A helical minibinder against nucleoid-associated protein A9Q93_01925

The starting design was an 85-residue minibinder that laid two helices against a largely nonpolar surface of its target, the nucleoid-associated protein A9Q93_01925 from Nonlabens. All structures and binding effects described here were computed rather than measured, and may be mistaken.

Target sequence: MFGDISGMMGKLKETQQKVEDTKKRMDTVLIDEQSSDGLLKVTVTASRTIKNIIVADELLEDKEQLEDYLVMVTNKALSKAEGIYDAEVAAVAKDGMPNIPGMDMFK

Starting binder sequence: SVREDIEKVKEIIRLFVSVMKPFLFAMMAGMSEEEARELREEFKRFLRRLVDKMTRELAEMHGLTEEQYEEFEEFLEEMGEEVDS

Backbone model:
């Protein structure tokens, strides 16, 4: 184990960089959500930044409905973004992990 | 040198923890708070076993002073805090 520390360190540094690169890539991954009737569409990044909201004219006629749709669709989009972000970052970390005796309990 | 090798051990463990944290976080997302806490405690026990093994190898190569063993105990406590953060 100790005799290969330089190779293991190199692999871990590489994996750490890939994790950071993946976090940055999440800024460009787009998630689209919409209401069941299609009248509200929200686009967020996987890093949970809201990029775009499209409101159909019909929703402008009912302020309370619009407000309800905004909360529901936006939260749904952000929840999906969180799942994608966490899964992608974890997958990169797992794929880049060196083989360490006893670590199978965490796989 | 012994000092150089101690620092290499610490660096590789820090890197390992930094890479493992997002993986552990993803696993904990599907767990109760009690289950998540137990997973973190299991990982801390694994870290201790790993560091203890590397410390034994250093002791065989160089010998270690009582102060250097204490240094690794403090380091393990620091890493446990990092896992919990």
């Amino acid at each position: 184990m100790f005799g290969d520390i330089s190779g293991m360190m190199g692999k871990l540094k590489e994996t750490q960089q890939k994790v950071e690169d993946t976090k940055k890539r999440m800024d460009t991954v787009l998630i689209d959500e919409q209401s069941s009737d299609g009248l509200l569409k929200v686009t967020v990044t996987a890093s949970r930044t809201i990029k775009n909201i499209i409101v159909a004219d019909e929703l402008l006629e009912d302020k309370e409905q619009l407000e309800d749709y905004l909360v529901m669709v936006t939260n749904k989009a952000l929840s999906k973004a969180e799942g994608i972000y966490d899964a992608e970052v974890a997958a990169v970390a797992k794929d880049g992990m060196p083989n360490i005796p006893g670590m199978d309990m965490f796989k | 040198s012994v000092r150089e090798d101690i620092e290499k051990v610490k660096e590789i463990i820090r890197l390992f923890v930094s890479v493992m944290k997002p993986f552990l976080f993803a696993m904990m997302a599907g767990m109760s708070e009690e289950e998540a806490r137990e997973l973190r405690e299991e990982f801390k026990r694994f870290l201790r076993r790993l560091v203890d093994k590397m410390t034994r190898e250093l002791a065989e190569m160089h010998g270690l002073t009582e102060e250097q063993y204490e240094e690794f105990e403090e380091f393990l406590e620091e890493m446990g805090e990092e896992v919990d953060s």

On the binder's first helix, Ile12, Leu15, Phe16 and Val19 gathered around target Leu12, while Pro22, Phe23 and Phe25 met the helical stretch from target Asp86 to Lys94. The second helix reached loops at both ends of the target chain. Binder Leu39, Phe43 and Phe46 lay against target Phe106, and binder Glu57, Leu58 and Met61 against target Phe2. This design was the first reference. Each round mutated the reference, meaning the best design so far, and was judged against it.

The first round put threonine in place of binder Val19, and predicted binding was reduced. Valine had nestled among target Leu12, Thr15, Gln16, Ala93 and Met97. Threonine has a similar shape but trades a methyl for a hydroxyl, which may have been costly to bury. The variant could not be placed reliably on the target, so its contacts were unknown.

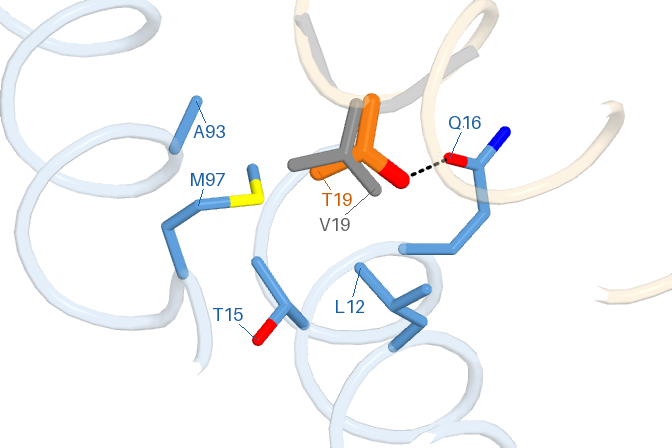
Threonine (orange) in place of binder Val19 (gray), with target Leu12, Thr15, Gln16, Ala93 and Met97 in blue. Throughout, dashed lines are the polar contacts of just the one model drawn; a bond that most other predictions lack is treated as absent in the text.

Round two combined valine in place of binder Leu39 with methionine in place of Phe43, leaving predicted binding about the same. Both positions still touched target Phe106, and binder Leu24 and Glu42 joined them. The target's ring seemed to accept different arrangements of nonpolar neighbors. Neither mutation was kept.

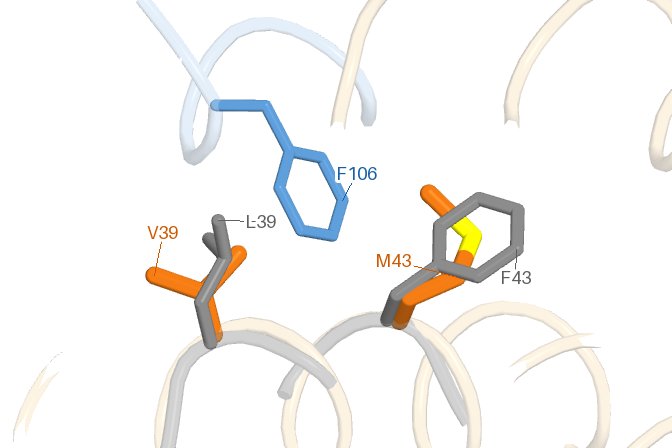
Valine in place of binder Leu39 and methionine in place of Phe43, beside target Phe106.

With tyrosine in place of binder Val9 and histidine in place of Phe46, the third variant was predicted to bind worse. Position 9 shifted from target Phe2 to Ile5, and Phe2 also lost its contacts with binder Asp5 and Leu58 and its backbone hydrogen bond to Glu57. Histidine retained target Met103 and Phe106 but gave up Ile100 and Gly102. The bulkier tyrosine, the more polar histidine or both could have been responsible.

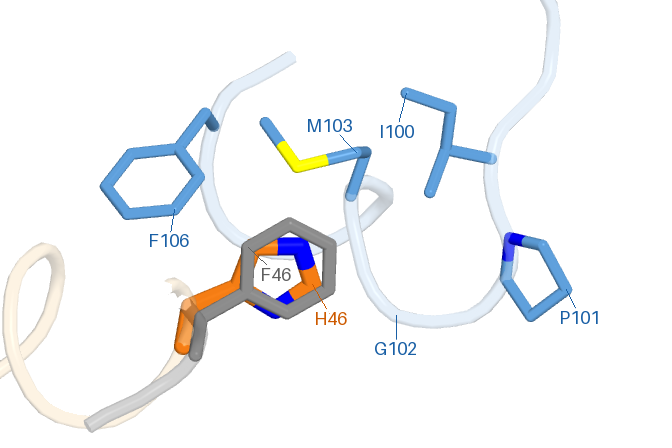
Histidine in place of binder Phe46, with target Ile100, Pro101, Gly102, Met103 and Phe106.

Leucine in place of binder Phe43, in round four, made no appreciable difference to predicted affinity. Leucine met target Phe106 as phenylalanine had, and binder Leu24 also came into contact with it. An aromatic ring therefore appeared dispensable at position 43.

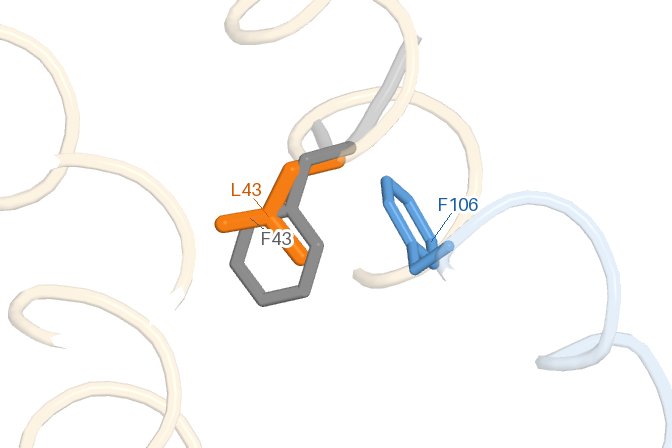
Leucine in place of binder Phe43, beside target Phe106.

In round five, phenylalanine in place of binder Leu39 was computed to be neutral. Old and new side chains both rested against target Phe106, and the larger one found no further partner. Together with the earlier valine, this suggested a position tolerant of size.

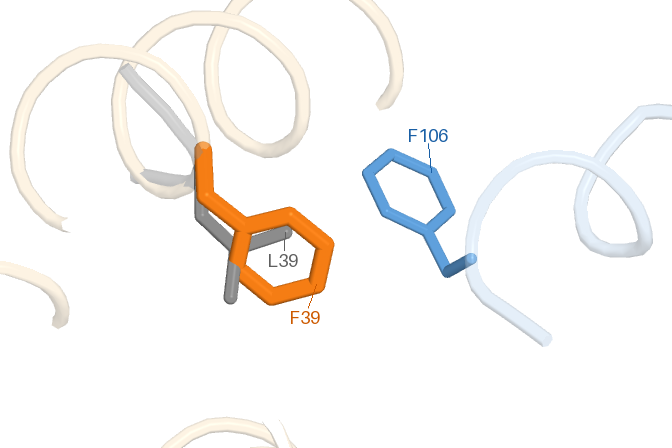
Phenylalanine in place of binder Leu39, beside target Phe106.

Round six introduced alanine in place of binder Ile12 and phenylalanine in place of Leu15, and predicted affinity was far lower. Isoleucine had covered target Ile5, Met8, Met9 and Leu12, while leucine had met target Leu12 and Lys13. Alanine may have left a hollow and phenylalanine may have crowded the target helix, but no dependable model of the complex emerged, and the two effects could not be separated.

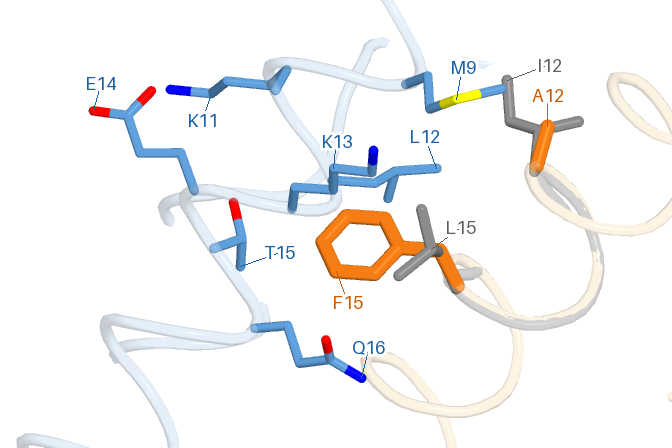
Alanine in place of binder Ile12 and phenylalanine in place of Leu15, overlaid on the reference pose near target Met9, Leu12, Lys13 and Gln16.

The seventh variant, with valine in place of binder Leu58, was predicted to bind about as well as the reference. Leucine had leaned on target Phe2, whereas the shorter valine only grazed target Met1. Binder Asp5 and Leu50 lost touch with Phe2 and Met1, respectively, and binder Glu57 lost its hydrogen bond to the Phe2 backbone. These particular contacts apparently contributed little.

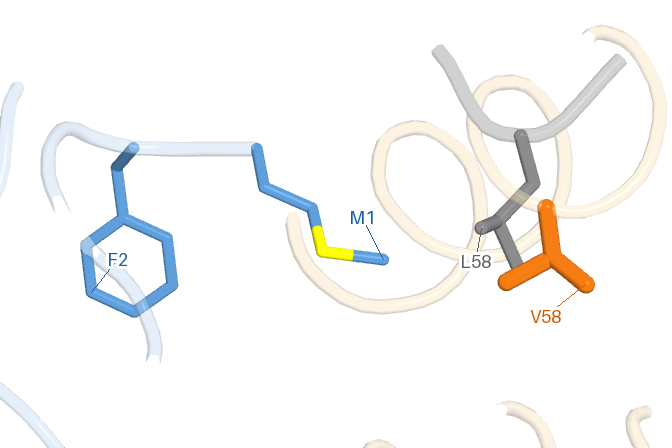
Valine in place of binder Leu58, with target Met1 and Phe2.

Phenylalanine in place of binder Met27 was computed to be unfavorable in round eight. Methionine had touched target Phe106, and a rigid ring may have fitted poorly where a flexible chain could bend. The variant's placement was too uncertain to confirm this. The starting design remained the reference.

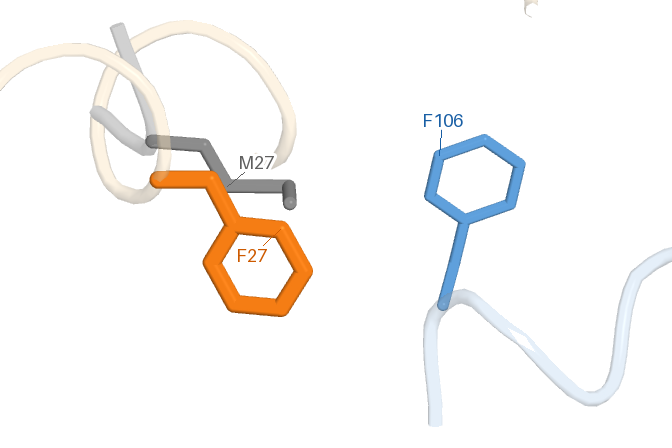
Phenylalanine in place of binder Met27, with target Phe106.

Round nine paired leucine in place of binder Phe16 with lysine in place of Phe25, and predicted binding was improved. Leucine kept target Leu12, Ile100 and Met103 but no longer reached Met97. Lysine stayed against target Asp86 and added a salt bridge, a plausible advantage over a nonpolar ring beside a carboxylate. Binder Glu42 also gained contact with target Phe106, and binder Leu50 with target Ile100. This round alone could not apportion the credit, and both mutations entered the new reference.

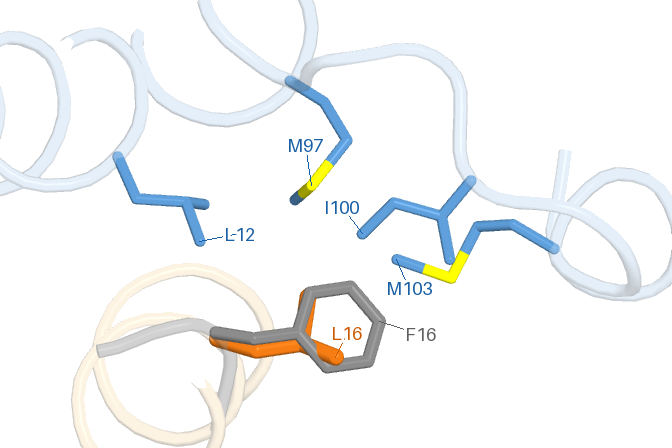
Leucine in place of binder Phe16, with target Leu12, Met97, Ile100 and Met103.

Tyrosine in place of binder Lys8 left predicted binding essentially unchanged in round ten. Either side chain lay against target Met9, suggesting that lysine's hydrocarbon stem served as well as a ring. Binder Met54 picked up target Phe2 while binder Leu50 let go of target Ile100. Lysine was retained.

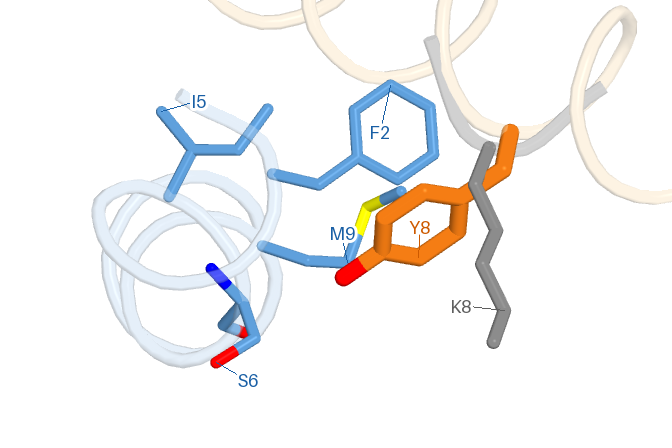
Tyrosine in place of binder Lys8, with target Phe2, Ile5, Ser6 and Met9.

The eleventh variant carried phenylalanine in place of binder Ile12 and was expected to be a stronger binder. In the reference, isoleucine reached target Ile5, Met8 and Met9. The ring kept these and extended to target Met1, Leu12 and Ile100, probably filling a nonpolar space between the target's first helix and its C-terminal loop. Nearby, binder Val19 regained target Leu12 and binder Lys8 moved from target Met9 to Phe2, while farther along binder Phe23 lost target Lys107. The mutation was carried forward.

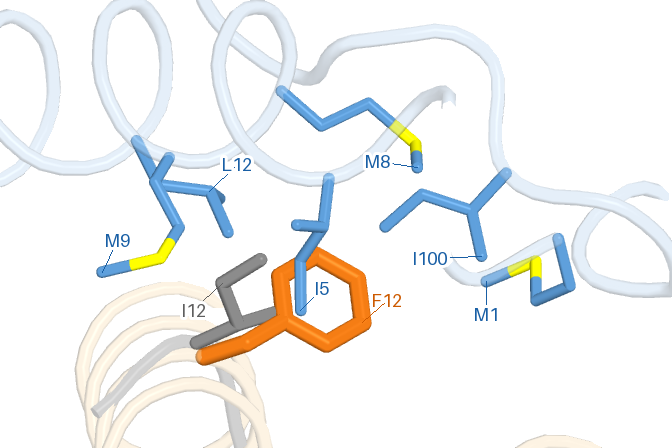
Phenylalanine in place of binder Ile12, with target Met1, Ile5, Met8, Met9, Leu12 and Ile100.

In round twelve, isoleucine in place of binder Phe23 gave a higher predicted affinity. Phenylalanine had touched target Lys94, and isoleucine held that contact while adding Ala93. The compact, branched side chain may have settled more closely against the target helix, where alanine leaves a shallow surface. This variant became the reference.

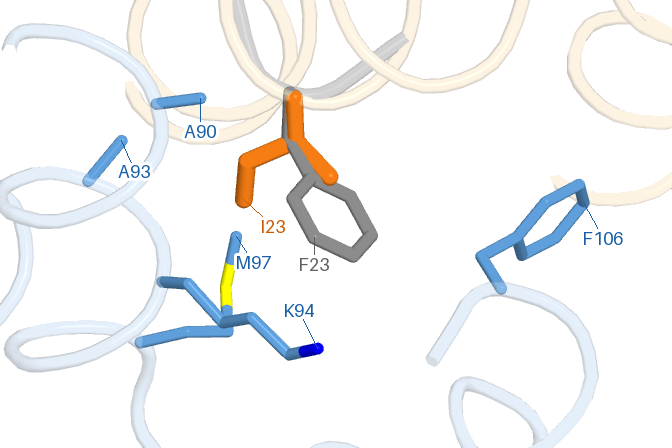
Isoleucine in place of binder Phe23, with target Ala90, Ala93, Lys94, Met97 and Phe106.

Aspartate in place of binder Phe12, in round thirteen, was computed to be strongly unfavorable. The ring's broad nonpolar footprint gave way to contacts with only target Phe2 and Met9. Binder Glu11 lost target Met9, binder Leu16 lost target Ile100, and the hydrogen bond from binder Ser18 to target Gln16 disappeared, although binder Leu24 gained target Phe106. A short, charged group probably both underfilled the site and paid a penalty for shedding water. Phenylalanine stayed.

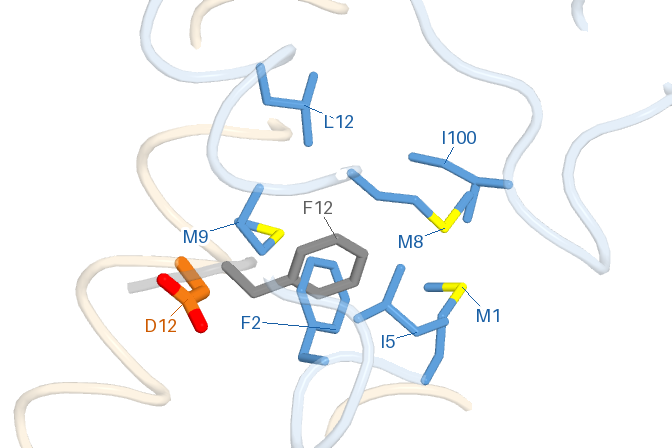
Aspartate in place of binder Phe12, with target Met1, Phe2, Ile5, Met8, Met9, Leu12 and Ile100.

Round fourteen put leucine in place of binder Val19 and arginine in place of Glu42, with little effect on predicted binding. Leucine kept target Leu12, Thr15 and Gln16 but lost Ala93 and Met97. Arginine kept target Phe106 but lost Met105, and a salt bridge formed between binder Glu11 and target Lys13. Gains and losses may have balanced, and leucine, unlike threonine, left position 19 nonpolar. Neither mutation was adopted.

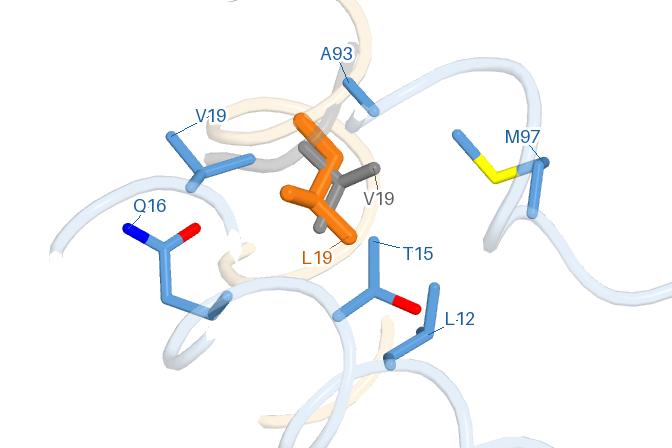
Leucine in place of binder Val19, with target Leu12, Thr15, Gln16, Ala93 and Met97.

With methionine in place of binder Lys8, the fifteenth variant had much the same predicted affinity as the reference and was set aside. Position 8 moved from target Phe2 to Ile5, and binder Met54 from target Met1 to Ile5. Met1 also lost its contact with binder Phe12 and its backbone hydrogen bond to binder Glu57. The target's N-terminus again seemed able to rearrange at little cost.

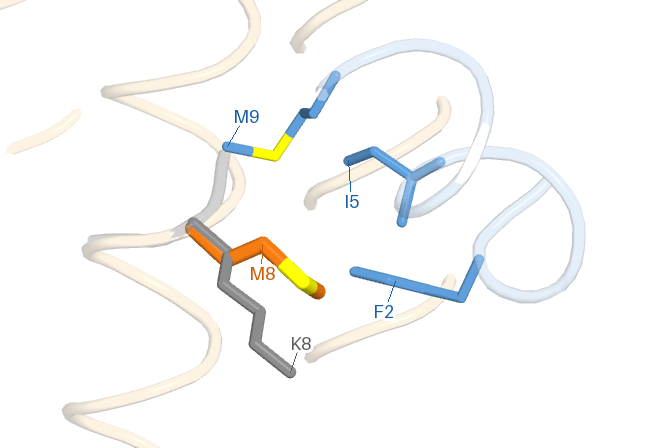
Methionine in place of binder Lys8, with target Phe2, Ile5 and Met9.

Aspartate in place of binder Glu57 was computed to be neither favorable nor unfavorable in round sixteen. The shorter acid preserved the hydrogen bonds to the backbone of target Met1 and Phe2, although both it and binder Phe12 ceased to nestle against Met1. Either carboxylate apparently sufficed, and glutamate remained.

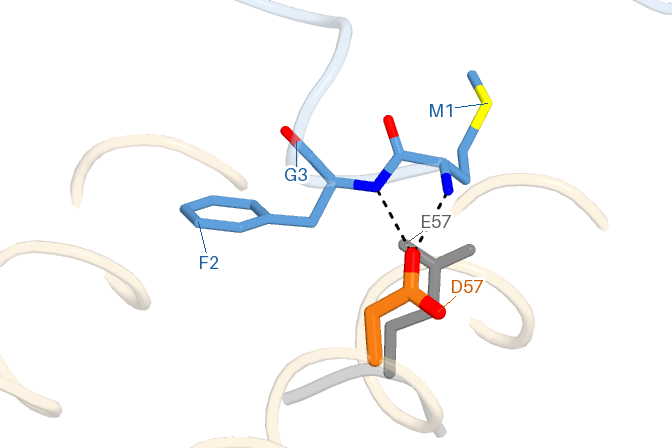
Aspartate in place of binder Glu57, with target Met1, Phe2 and Gly3.

Round seventeen put phenylalanine back in place of binder Leu16, and predicted binding was about the same, so leucine stayed. The ring added target Met103 to leucine's contacts with Met97 and Ile100. Binder Glu11 formed a salt bridge with target Lys13 and binder Met54 reached target Ile5, while binder Phe12 and Glu42 lost target Met1 and Phe106, respectively. This indifference at position 16 pointed to Lys25 as the likelier source of the gain in round nine, although the surrounding sequence had since changed.

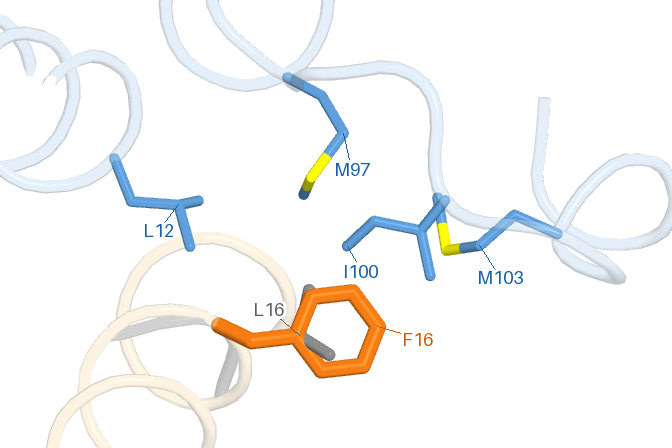
Phenylalanine in place of binder Leu16, with target Leu12, Met97, Ile100 and Met103.

The best design overall was the variant from round twelve, which was predicted to bind far better than the start and had a confidently modelled interface. It carried phenylalanine in place of Ile12, leucine in place of Phe16, isoleucine in place of Phe23 and lysine in place of Phe25.

Final binder sequence: SVREDIEKVKEFIRLLVSVMKPILKAMMAGMSEEEARELREEFKRFLRRLVDKMTRELAEMHGLTEEQYEEFEEFLEEMGEEVDS

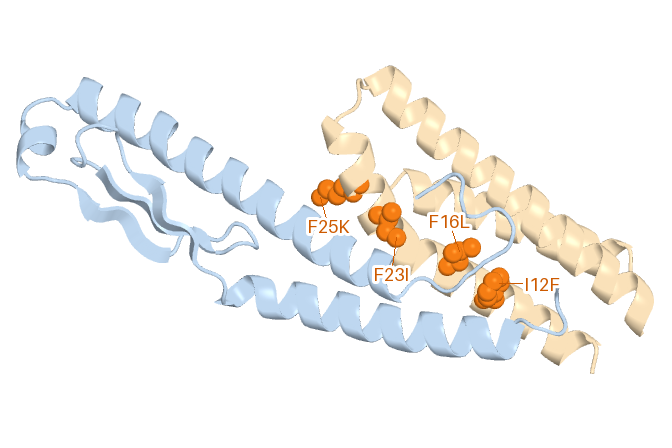
The whole final complex, with the target pale blue, the binder pale orange and the side chains that differ from the start as orange spheres.

Taken together, the predictions favored a binder with a well-fitted nonpolar ridge along its first helix. Position 12 did best with a large aromatic side chain reaching from target Ile5, Met8, Met9 and Leu12 across to Ile100. Binder Leu15, leucine or phenylalanine at 16 and an aliphatic residue at 19 continued the ridge, and isoleucine was preferred to phenylalanine at 23, against target Ala93 and Lys94. Polar contacts bordered it, with binder Ser18 hydrogen-bonded to target Gln16 and binder Lys25 probably helping through target Asp86, despite the like charge of target Arg48 nearby.

On the second helix, the predictions allowed varied nonpolar residues at binder positions 39 and 43, either acid at 57, and leucine or valine at 58. Position 8 on the first helix was similarly tolerant. They weighed most clearly against aspartate at 12, and also against threonine at 19 and phenylalanine at 27. Alanine at 12 with phenylalanine at 15 was strongly disfavored, and tyrosine at 9 with histidine at 46 less severely, though these were judged only as pairs.